# Antibody replacements against a bacterial PRC-barrel domain-containing protein

Target: MRFCEFQDKEVINACDCCKLGYVVDLIIDECSGCIEAVIVPKCGKFCGLFSDGSEYVIPFKCIKRIGPDIILVEIHEER

Starting antibody Fv: VH: QVQLQQSGPELVKPGASVKISCKASGYTFTDNPYNWVKQRPGQGLEWIGRINPKNGNINYSEKFKGKATLTADKSSSTAYMHLSSLTSVDSAVYFCARDLVIRGPGVRMGYWGQGTSVTVSS VL: DILLTQSPAILSVSPGERVSLSCRASQSVGYALHWYQQRTNGSPRPLIKYKSILNSGIPSRFSGSGSGTDFTLNINSVESEDIADYFCQQAYDYPLTFGAGTKLELK

A model of the two together, with the target as the first chain:
């Protein structure tokens, strides 16, 4: 799977069924080369013009399923 | 643009209390948590606590429990910090800061208020 | 509590020099390490998120690196506007903690 194909999938949180958006960036461990987390900006299609920079940070281990059109994740409300 | 406007400087006597305000504009107040940070002259930054206006959850640094009380008023888009029983060690600049991580690990303070100076004089 | 130790405490430089600022954590903080700039009488300004990602609007002369416990902020050609205090912050565990800072000043 190419990264551009990964970015075209909608991220959905199983915990509350919310559509979180699309992956725009990765956090990579430089020592191992492993992906540690993915970054999903809060905004919809036009948020880039008016975004406040809010984002979801999804640890890679929280990705439960990568489907044809959807990335299913499991993230909980922080305390 | 996103702005956090804090209340003005406070000069108070030992034993008094102060309530610092942090008014948010340019975005939806309840979408993000807010942090409070203390800075004394020549000292580093100390995290006081974090409030989430959406659900009312609050996390305090243990060092500031009993000293600081965090509240939020959704109708005025304003976060507040109440500091009680002030002494000279409480003299500092206090910042509010908007957290940009809505969900996930890591608090990242993306927007900061201008700071509120509190001076406790004997 | 996770202690962040920044070194040097003060760094005197000339414009155009390359500088490196260190932040060492007392335990691993993973990728949850951020950098801030604070000018005299100013508020902290976000520079680097998640050890190495530049915040929006930050000049490319700034870069970050590191992993786990050892982190570095680099400025590859210091400009006069870069004179400030620089703080690292961990967000791995509560309480959130900051380093004591590095003061960058002109010779």
């Amino acid at each position: 799977m190419r990264f551009c194909e990964f970015q075209d999938k909608e991220v959905i949180n199983a915990c509350d069924c919310c559509k979180l958006g699309y992956v725009v960036d990765l956090i990579i461990d430089e020592c191992s080369g492993c992906i540690e987390a993915v970054i999903v900006p809060k905004c919809g299609k036009f948020c880039g013009l008016f975004s406040d920079g809010s984002e979801y940070v999804i640890p890679f281990k929280c990705i439960k399923r990568i489907g044809p059109d959807i990335i299913l994740v499991e993230i909980h409300e922080e305390r | 643009q996103v702005q956090l406007q804090q209340s003005g400087p406070e000069l108070v006597k030992p034993g008094a209390s102060v309530k610092i305000s942090c008014k948010a504009s340019g975005y939806t107040f309840t979408d993000n948590p807010y942090n409070w940070v203390k800075q004394r002259p020549g000292q580093g930054l100390e995290w006081i606590g974090r409030i989430n206006p959406k659900n009312g959850n609050i996390n305090y640094s243990e060092k500031f429990k009993g000293k600081a009380t965090l509240t939020a008023d959704k109708s005025s888009s304003t976060a507040y910090m109440h500091l009680s029983s002030l002494t000279s060690v409480d003299s500092a600049v206090y910042f509010c800061a908007r957290d940009l991580v809505i969900r996930g690990p890591g608090v990242r303070m993306g927007y900061w208020g201008q700071g509120t100076s509190v001076t406790v004089s004997s | 509590d996770i202690l962040l130790t920044q070194s040097p405490a003060i760094l005197s430089v000339s414009p155009g020099e390359r500088v490196s600022l260190s932040c060492r954590a007392s335990q691993s903080v993973g990728y949850a390490l951020h950098w801030y700039q604070q000018r005299t009488n100013g508020s902290p300004r976000p520079l680097i998120k998640y050890k190495s990602i530049l915040n929006s609007g930050i000049p490319s002369r700034f870069s970050g690196s590191g992993s786990g416990t050892d982190f570095t902020l680099n400025i590859n050609s210091v400009e006069s506007e870069d004179i400030a205090d620089y703080f690292c912050q961990q967000a791995y565990d509560y309480p959130l903690t900051f380093g004591a800072g590095t003061k960058l000043e002109l010779k």

The site spans target strands containing Asp25 to Ile28, Glu36, Ile39 and Glu55 to Val57, with loops bearing Asp16, Lys42, Asp52 and Ile75 to Arg79. Antibody residues are marked HC (heavy chain) or LC (light chain) and numbered sequentially along each chain; unmarked residues are the target's.

All structures and outcomes here are computed, and none has been tested experimentally. Each variant is built on and compared with the incumbent, the best design so far.

## Variant 1

Q: What follows from HC Ile102→Tyr with LC Tyr31→Asp?

A: Predicted affinity falls sharply, and no reliable pose emerges. HC Ile102 in CDR-H3 lies against Lys42, Ser54 and Tyr56, where a ring may fit poorly. LC Tyr31 covers Ile27, Glu36 and Ala37, so aspartate would probably sacrifice packing and repel Glu36. Either replacement could be responsible.

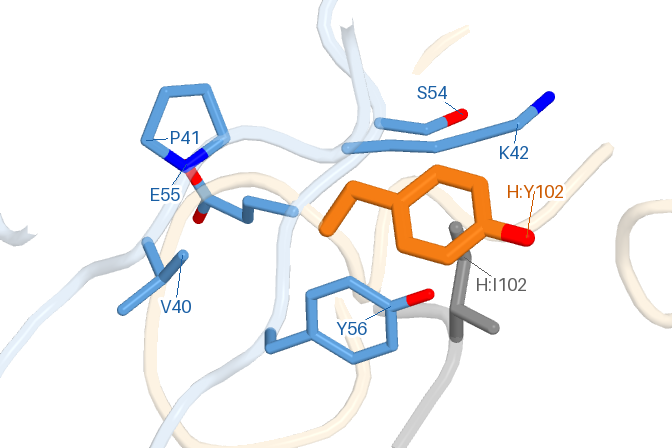
HC Ile102→Tyr, overlaid on the earlier pose near Lys42, Ser54 and Tyr56, with the old side chain gray, the new orange and target residues blue. In every panel, a dashed line is a polar contact in that particular model; a bond that most other predictions lack is treated as absent in the text.

## Variant 2

Q: How do HC Pro33→Ala and HC Pro105→Val fare?

A: The predicted effect is positive, and this becomes the incumbent. HC Val105 keeps proline's contact with Pro59 and forms a backbone hydrogen bond with Val57, plausibly because valine has the amide hydrogen proline lacks. HC Arg50 also gains a salt bridge to Glu78. HC position 33 makes no lasting contact but could contribute indirectly.

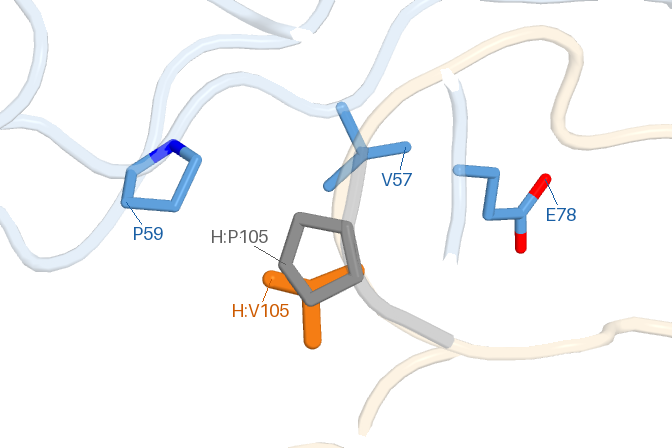
HC Pro105→Val with Val57, Pro59 and Glu78.

## Variant 3

Q: What about HC Tyr27→Lys with LC Ile53→Leu?

A: Predicted affinity is essentially unchanged, so the incumbent stays. HC Lys27 gives up tyrosine's packing against Asp52, while LC Leu53, like isoleucine, only grazes Asp25, Leu26, Ile27 and Ile39.

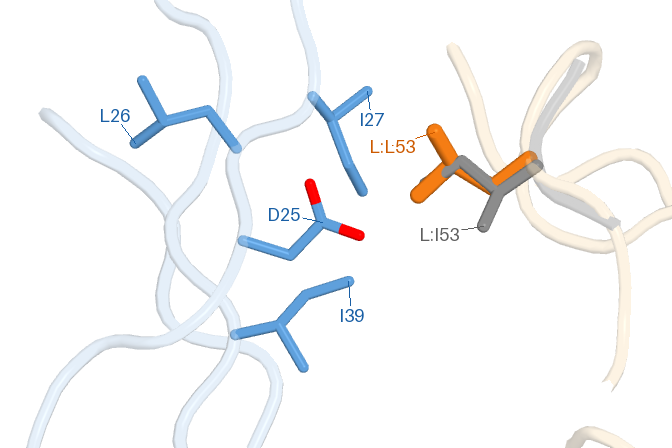
LC Ile53→Leu beside Asp25, Leu26, Ile27 and Ile39.

## Variant 4

Q: What comes of HC Asp31→Leu, HC Arg50→Gln, HC Ile102→Leu and HC Tyr111→Phe?

A: The predicted effect is neutral, and none is kept. Salt bridges from HC Asp31 to Lys42 and HC Arg50 to Glu78 disappear, as does HC Tyr111's hydrogen bond to the Asp52 backbone. New packing, including HC Leu102 against Glu55 and HC Asn57 against Arg79, may compensate.

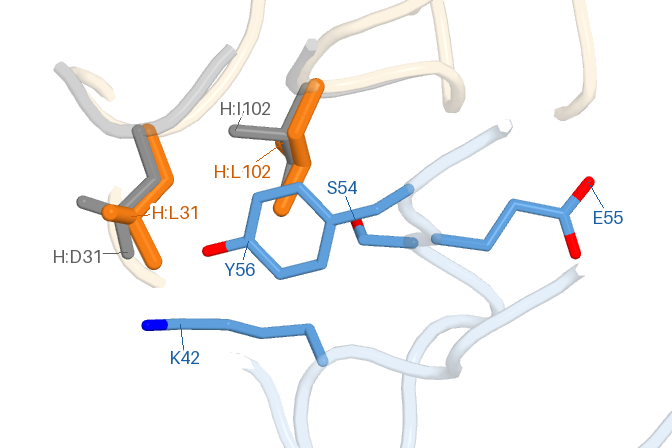
HC Ile102→Leu and HC Asp31→Leu with Lys42, Ser54, Glu55 and Tyr56.

## Variant 5

Q: How does HC Ile102→Leu do alongside LC Ile53→Lys?

A: Predicted affinity rises, giving a new incumbent. Where isoleucine hardly reached the target, LC Lys53 in CDR-L2 forms a salt bridge with Asp25, hydrogen-bonds to the Leu26 backbone and lies against Ile27 and Ile39. HC Leu102 again adds packing on Glu55. The lysine's charge pairing is an attractive explanation, though neither replacement is tested alone.

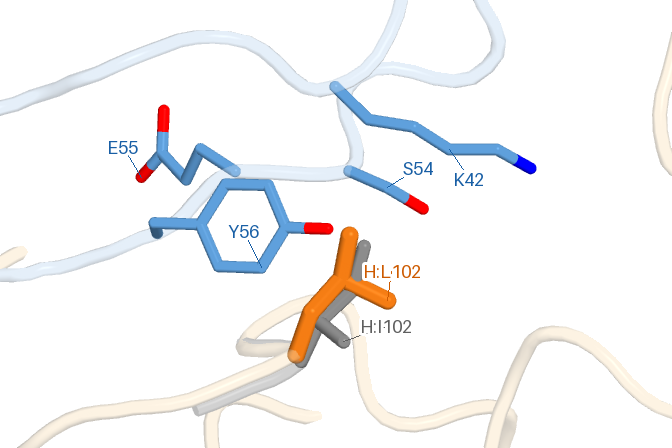
HC Ile102→Leu among Lys42, Ser54, Glu55 and Tyr56.

## Variant 6

Q: What happens with HC Leu100→Gly and LC Tyr31→Phe?

A: The pair is disfavored by the calculation and set aside. HC Gly100 retains the backbone hydrogen bond with Glu55 but loses leucine's packing against Gly53. LC Phe31 touches Ile27, Glu36, Ala37 and Val57, as tyrosine does. HC Arg98 gains hydrogen bonds to Asp52 and Ser54, so contacts alone do not clearly explain the decline.

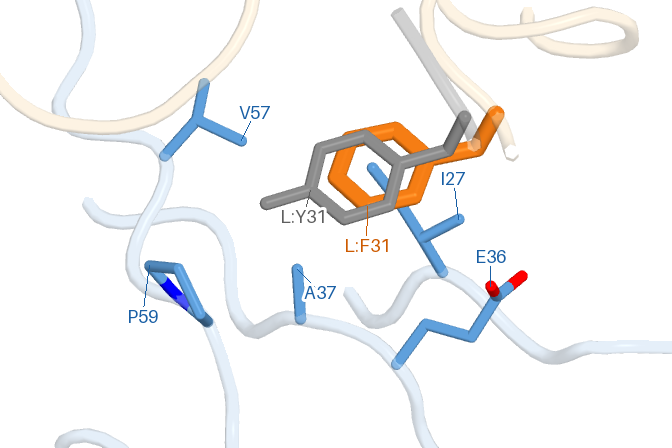
LC Tyr31→Phe with Ile27, Glu36, Ala37 and Val57.

## Variant 7

Q: What if HC Leu100→Gly and LC Tyr31→Phe come with LC Ala91→Gly and LC Tyr92→Leu?

A: This combination is favored by the calculation and becomes the incumbent. The repeated replacements make the same contacts as in variant 6, while LC Lys53 loses its packing on Ile27 and Ile39. The reversal points to the added CDR-L3 pair. Neither position steadily touches the target, before or after, so an effect on loop shape is possible but unproven.

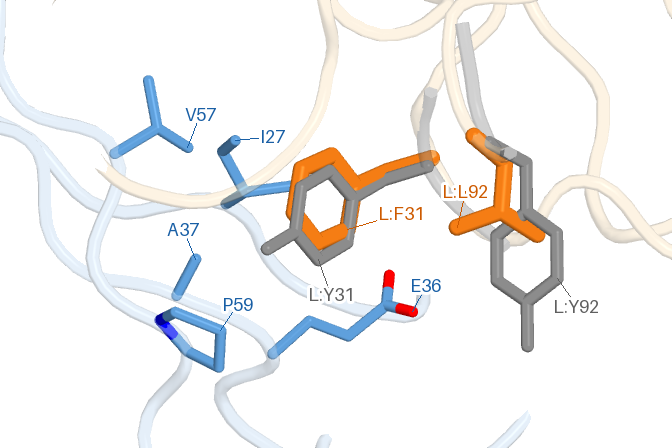
LC Tyr31→Phe and LC Tyr92→Leu with Ile27, Glu36, Ala37 and Val57.

## Variant 8

Q: Where do HC Asn55→Gly and HC Arg103→Asp lead?

A: The predicted effect is negative, and both are dropped. HC Arg103 pairs with Asp16, rests on Tyr56 and Ile75, and hydrogen-bonds to the Val57 and Ile75 backbones. Aspartate loses all this and merely brushes His76, Glu77 and Glu78, whose acids probably repel it. HC Gly55 also forfeits asparagine's hydrogen bond to Glu77.

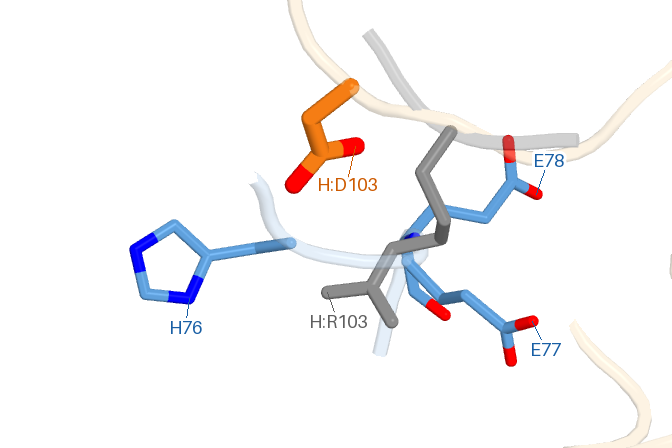
HC Arg103→Asp near His76, Glu77 and Glu78, with the old binder overlaid on the new pose.

## Variant 9

Q: What results from HC Asn32→Thr, HC Leu102→Asn, HC Val105→Pro and HC Tyr111→Leu?

A: Predicted affinity falls steeply, with no trustworthy pose, and the incumbent stands. Proline cannot donate a backbone hydrogen bond to Val57, and asparagine is a polar substitute for the well-packed HC Leu102. Hydrogen bonds from HC Asn32 to Ser54 and HC Tyr111 to Asp52 are also at risk. The blame cannot be divided.

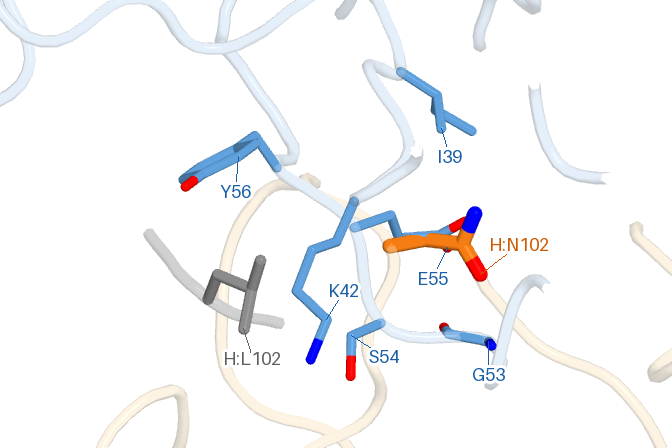
HC Leu102→Asn, overlaid on the earlier pose near Lys42, Ser54, Glu55 and Tyr56.

## Variant 10

Q: How about HC Asp31→Tyr with HC Val105→Tyr?

A: The variant is strongly disfavored by the calculation and discarded. HC Tyr31 trades the Lys42 salt bridge for packing, although variant 4 absorbed a similar loss. HC Tyr105 keeps valine's contacts with Val57 and Pro59. Its bulk may strain the loop, but the contacts leave so large a drop unexplained.

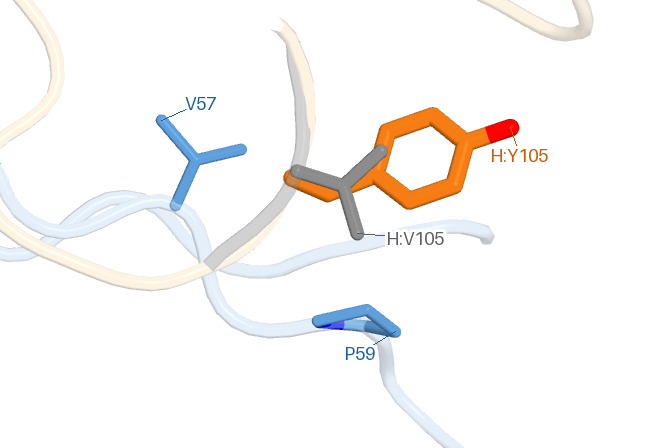
HC Val105→Tyr beside Val57 and Pro59.

## Variant 11

Q: What do HC Val107→Ile and LC Asp93→Glu do?

A: The calculation is indifferent, and neither is retained. Both replacements preserve side-chain character at positions that have no lasting target contact in either form.

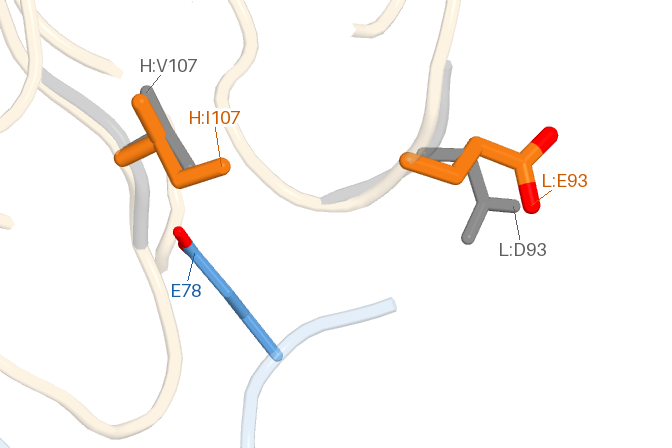
HC Val107→Ile and LC Asp93→Glu with Glu78.

## Variant 12

Q: What is the effect of HC Arg103→Ile with LC Tyr94→Phe?

A: Predicted affinity holds level, leaving the incumbent in place. HC Ile103 loses the Asp16 salt bridge but, unlike aspartate, preserves packing on Tyr56 and Ile75 and the Val57 backbone bond. These may matter more than positive charge, though a new HC Lys54 salt bridge to Glu77 could compensate. LC position 94 stays off the interface.

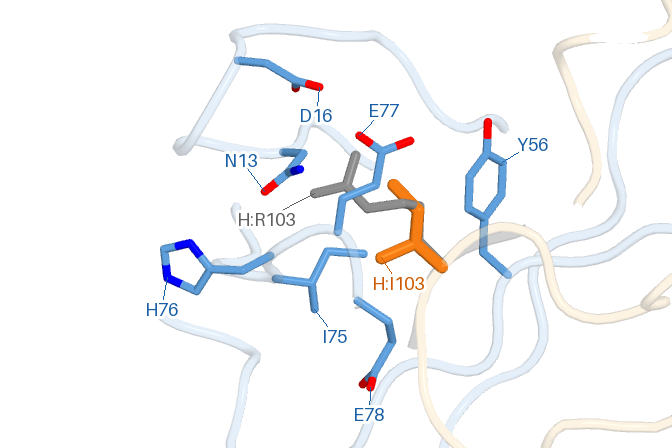
HC Arg103→Ile with Asp16, Tyr56, Ile75 and Glu77.

## Variant 13

Q: How do HC Val105→Phe and HC Arg108→Ala perform?

A: The predicted effect is strongly negative, so neither carries forward. HC Phe105 still touches Pro59 but loses the Val57 backbone bond. HC Ala108 lacks arginine's salt bridge to Glu55 and hydrogen bond to Gly53. HC Leu102's backbone bond with Glu55 and HC Arg98's salt bridge to Asp52 also vanish, suggesting that CDR-H3 loosens broadly.

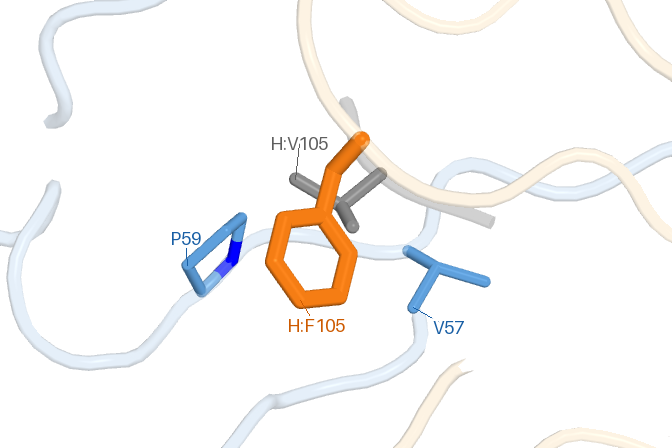
HC Val105→Phe beside Val57 and Pro59.

## Variant 14

Q: What follows from HC Asn57→Thr with LC Phe31→Tyr?

A: The predicted effect is negligible, and the incumbent remains. HC Thr57 settles against Arg79, which asparagine only skims. Either ring at LC position 31 covers the same patch, so the hydroxyl appears optional.

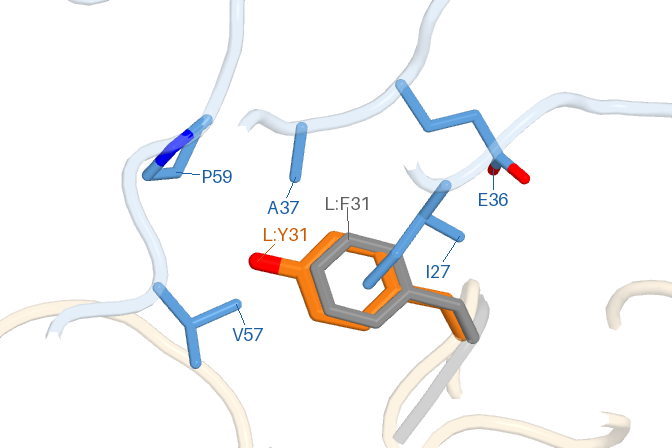
LC Phe31→Tyr with Ile27, Glu36, Ala37 and Val57.

## Variant 15

Q: What comes of HC Asp31→Lys with HC Asn57→Tyr?

A: Predicted affinity falls, and both are set aside. HC Lys31 exchanges a salt bridge for packing against the like-charged Lys42, a plausible penalty. HC Tyr57 gains contact with Arg79, but its own effect is not isolated.

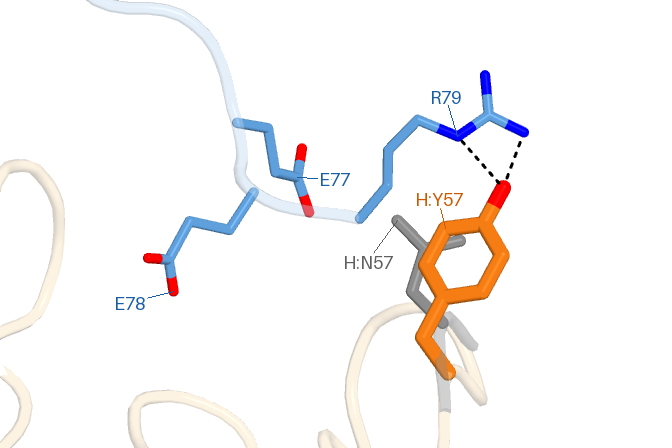
HC Asn57→Tyr near Glu77, Glu78 and Arg79.

## The final design and what the target wants

Variant 7 is best overall, with a confidently modelled interface and predicted affinity far above the start. It carries HC Ala33, HC Gly100, HC Leu102 and HC Val105, plus LC Phe31, LC Lys53, LC Gly91 and LC Leu92.

Final sequence: VH: QVQLQQSGPELVKPGASVKISCKASGYTFTDNAYNWVKQRPGQGLEWIGRINPKNGNINYSEKFKGKATLTADKSSSTAYMHLSSLTSVDSAVYFCARDGVLRGVGVRMGYWGQGTSVTVSS VL: DILLTQSPAILSVSPGERVSLSCRASQSVGFALHWYQQRTNGSPRPLIKYKSKLNSGIPSRFSGSGSGTDFTLNINSVESEDIADYFCQQGLDYPLTFGAGTKLELK

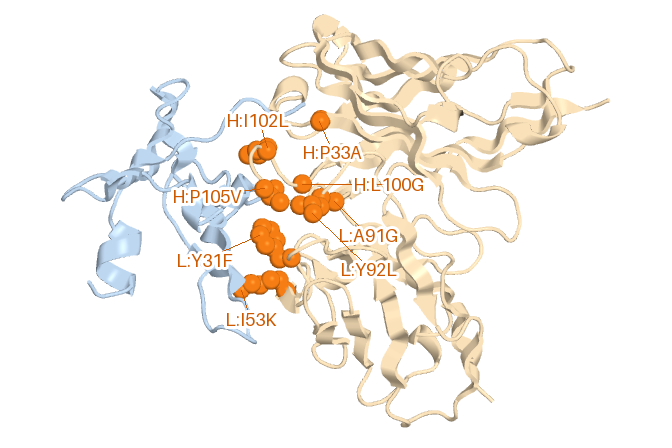
The final complex, with the target pale blue, the binder pale orange and side chains differing from the start as orange spheres.

The predictions favor a CDR-H3 that pairs its backbone with Glu55 and Val57, with leucine at HC 102, valine at HC 105 and a side chain at HC 103, arginine or isoleucine, that covers Tyr56 and Ile75. Around it, they favor an aromatic ring at LC 31 over Ile27 and complementary charges: LC Lys53 at Asp25, HC Arg108 at Glu55, HC Arg98 at Asp52 and HC Asp31 at Lys42. HC Gly100 and LC Phe31 are favored only together with the CDR-L3 replacements.

The calculation disfavors variants with proline or aromatic rings at HC 105, tyrosine or asparagine at HC 102, alanine at HC 108, aspartate at HC 103 or LC 31, or lysine at HC 31. Each was tried alongside other replacements, so these cautions remain inferences.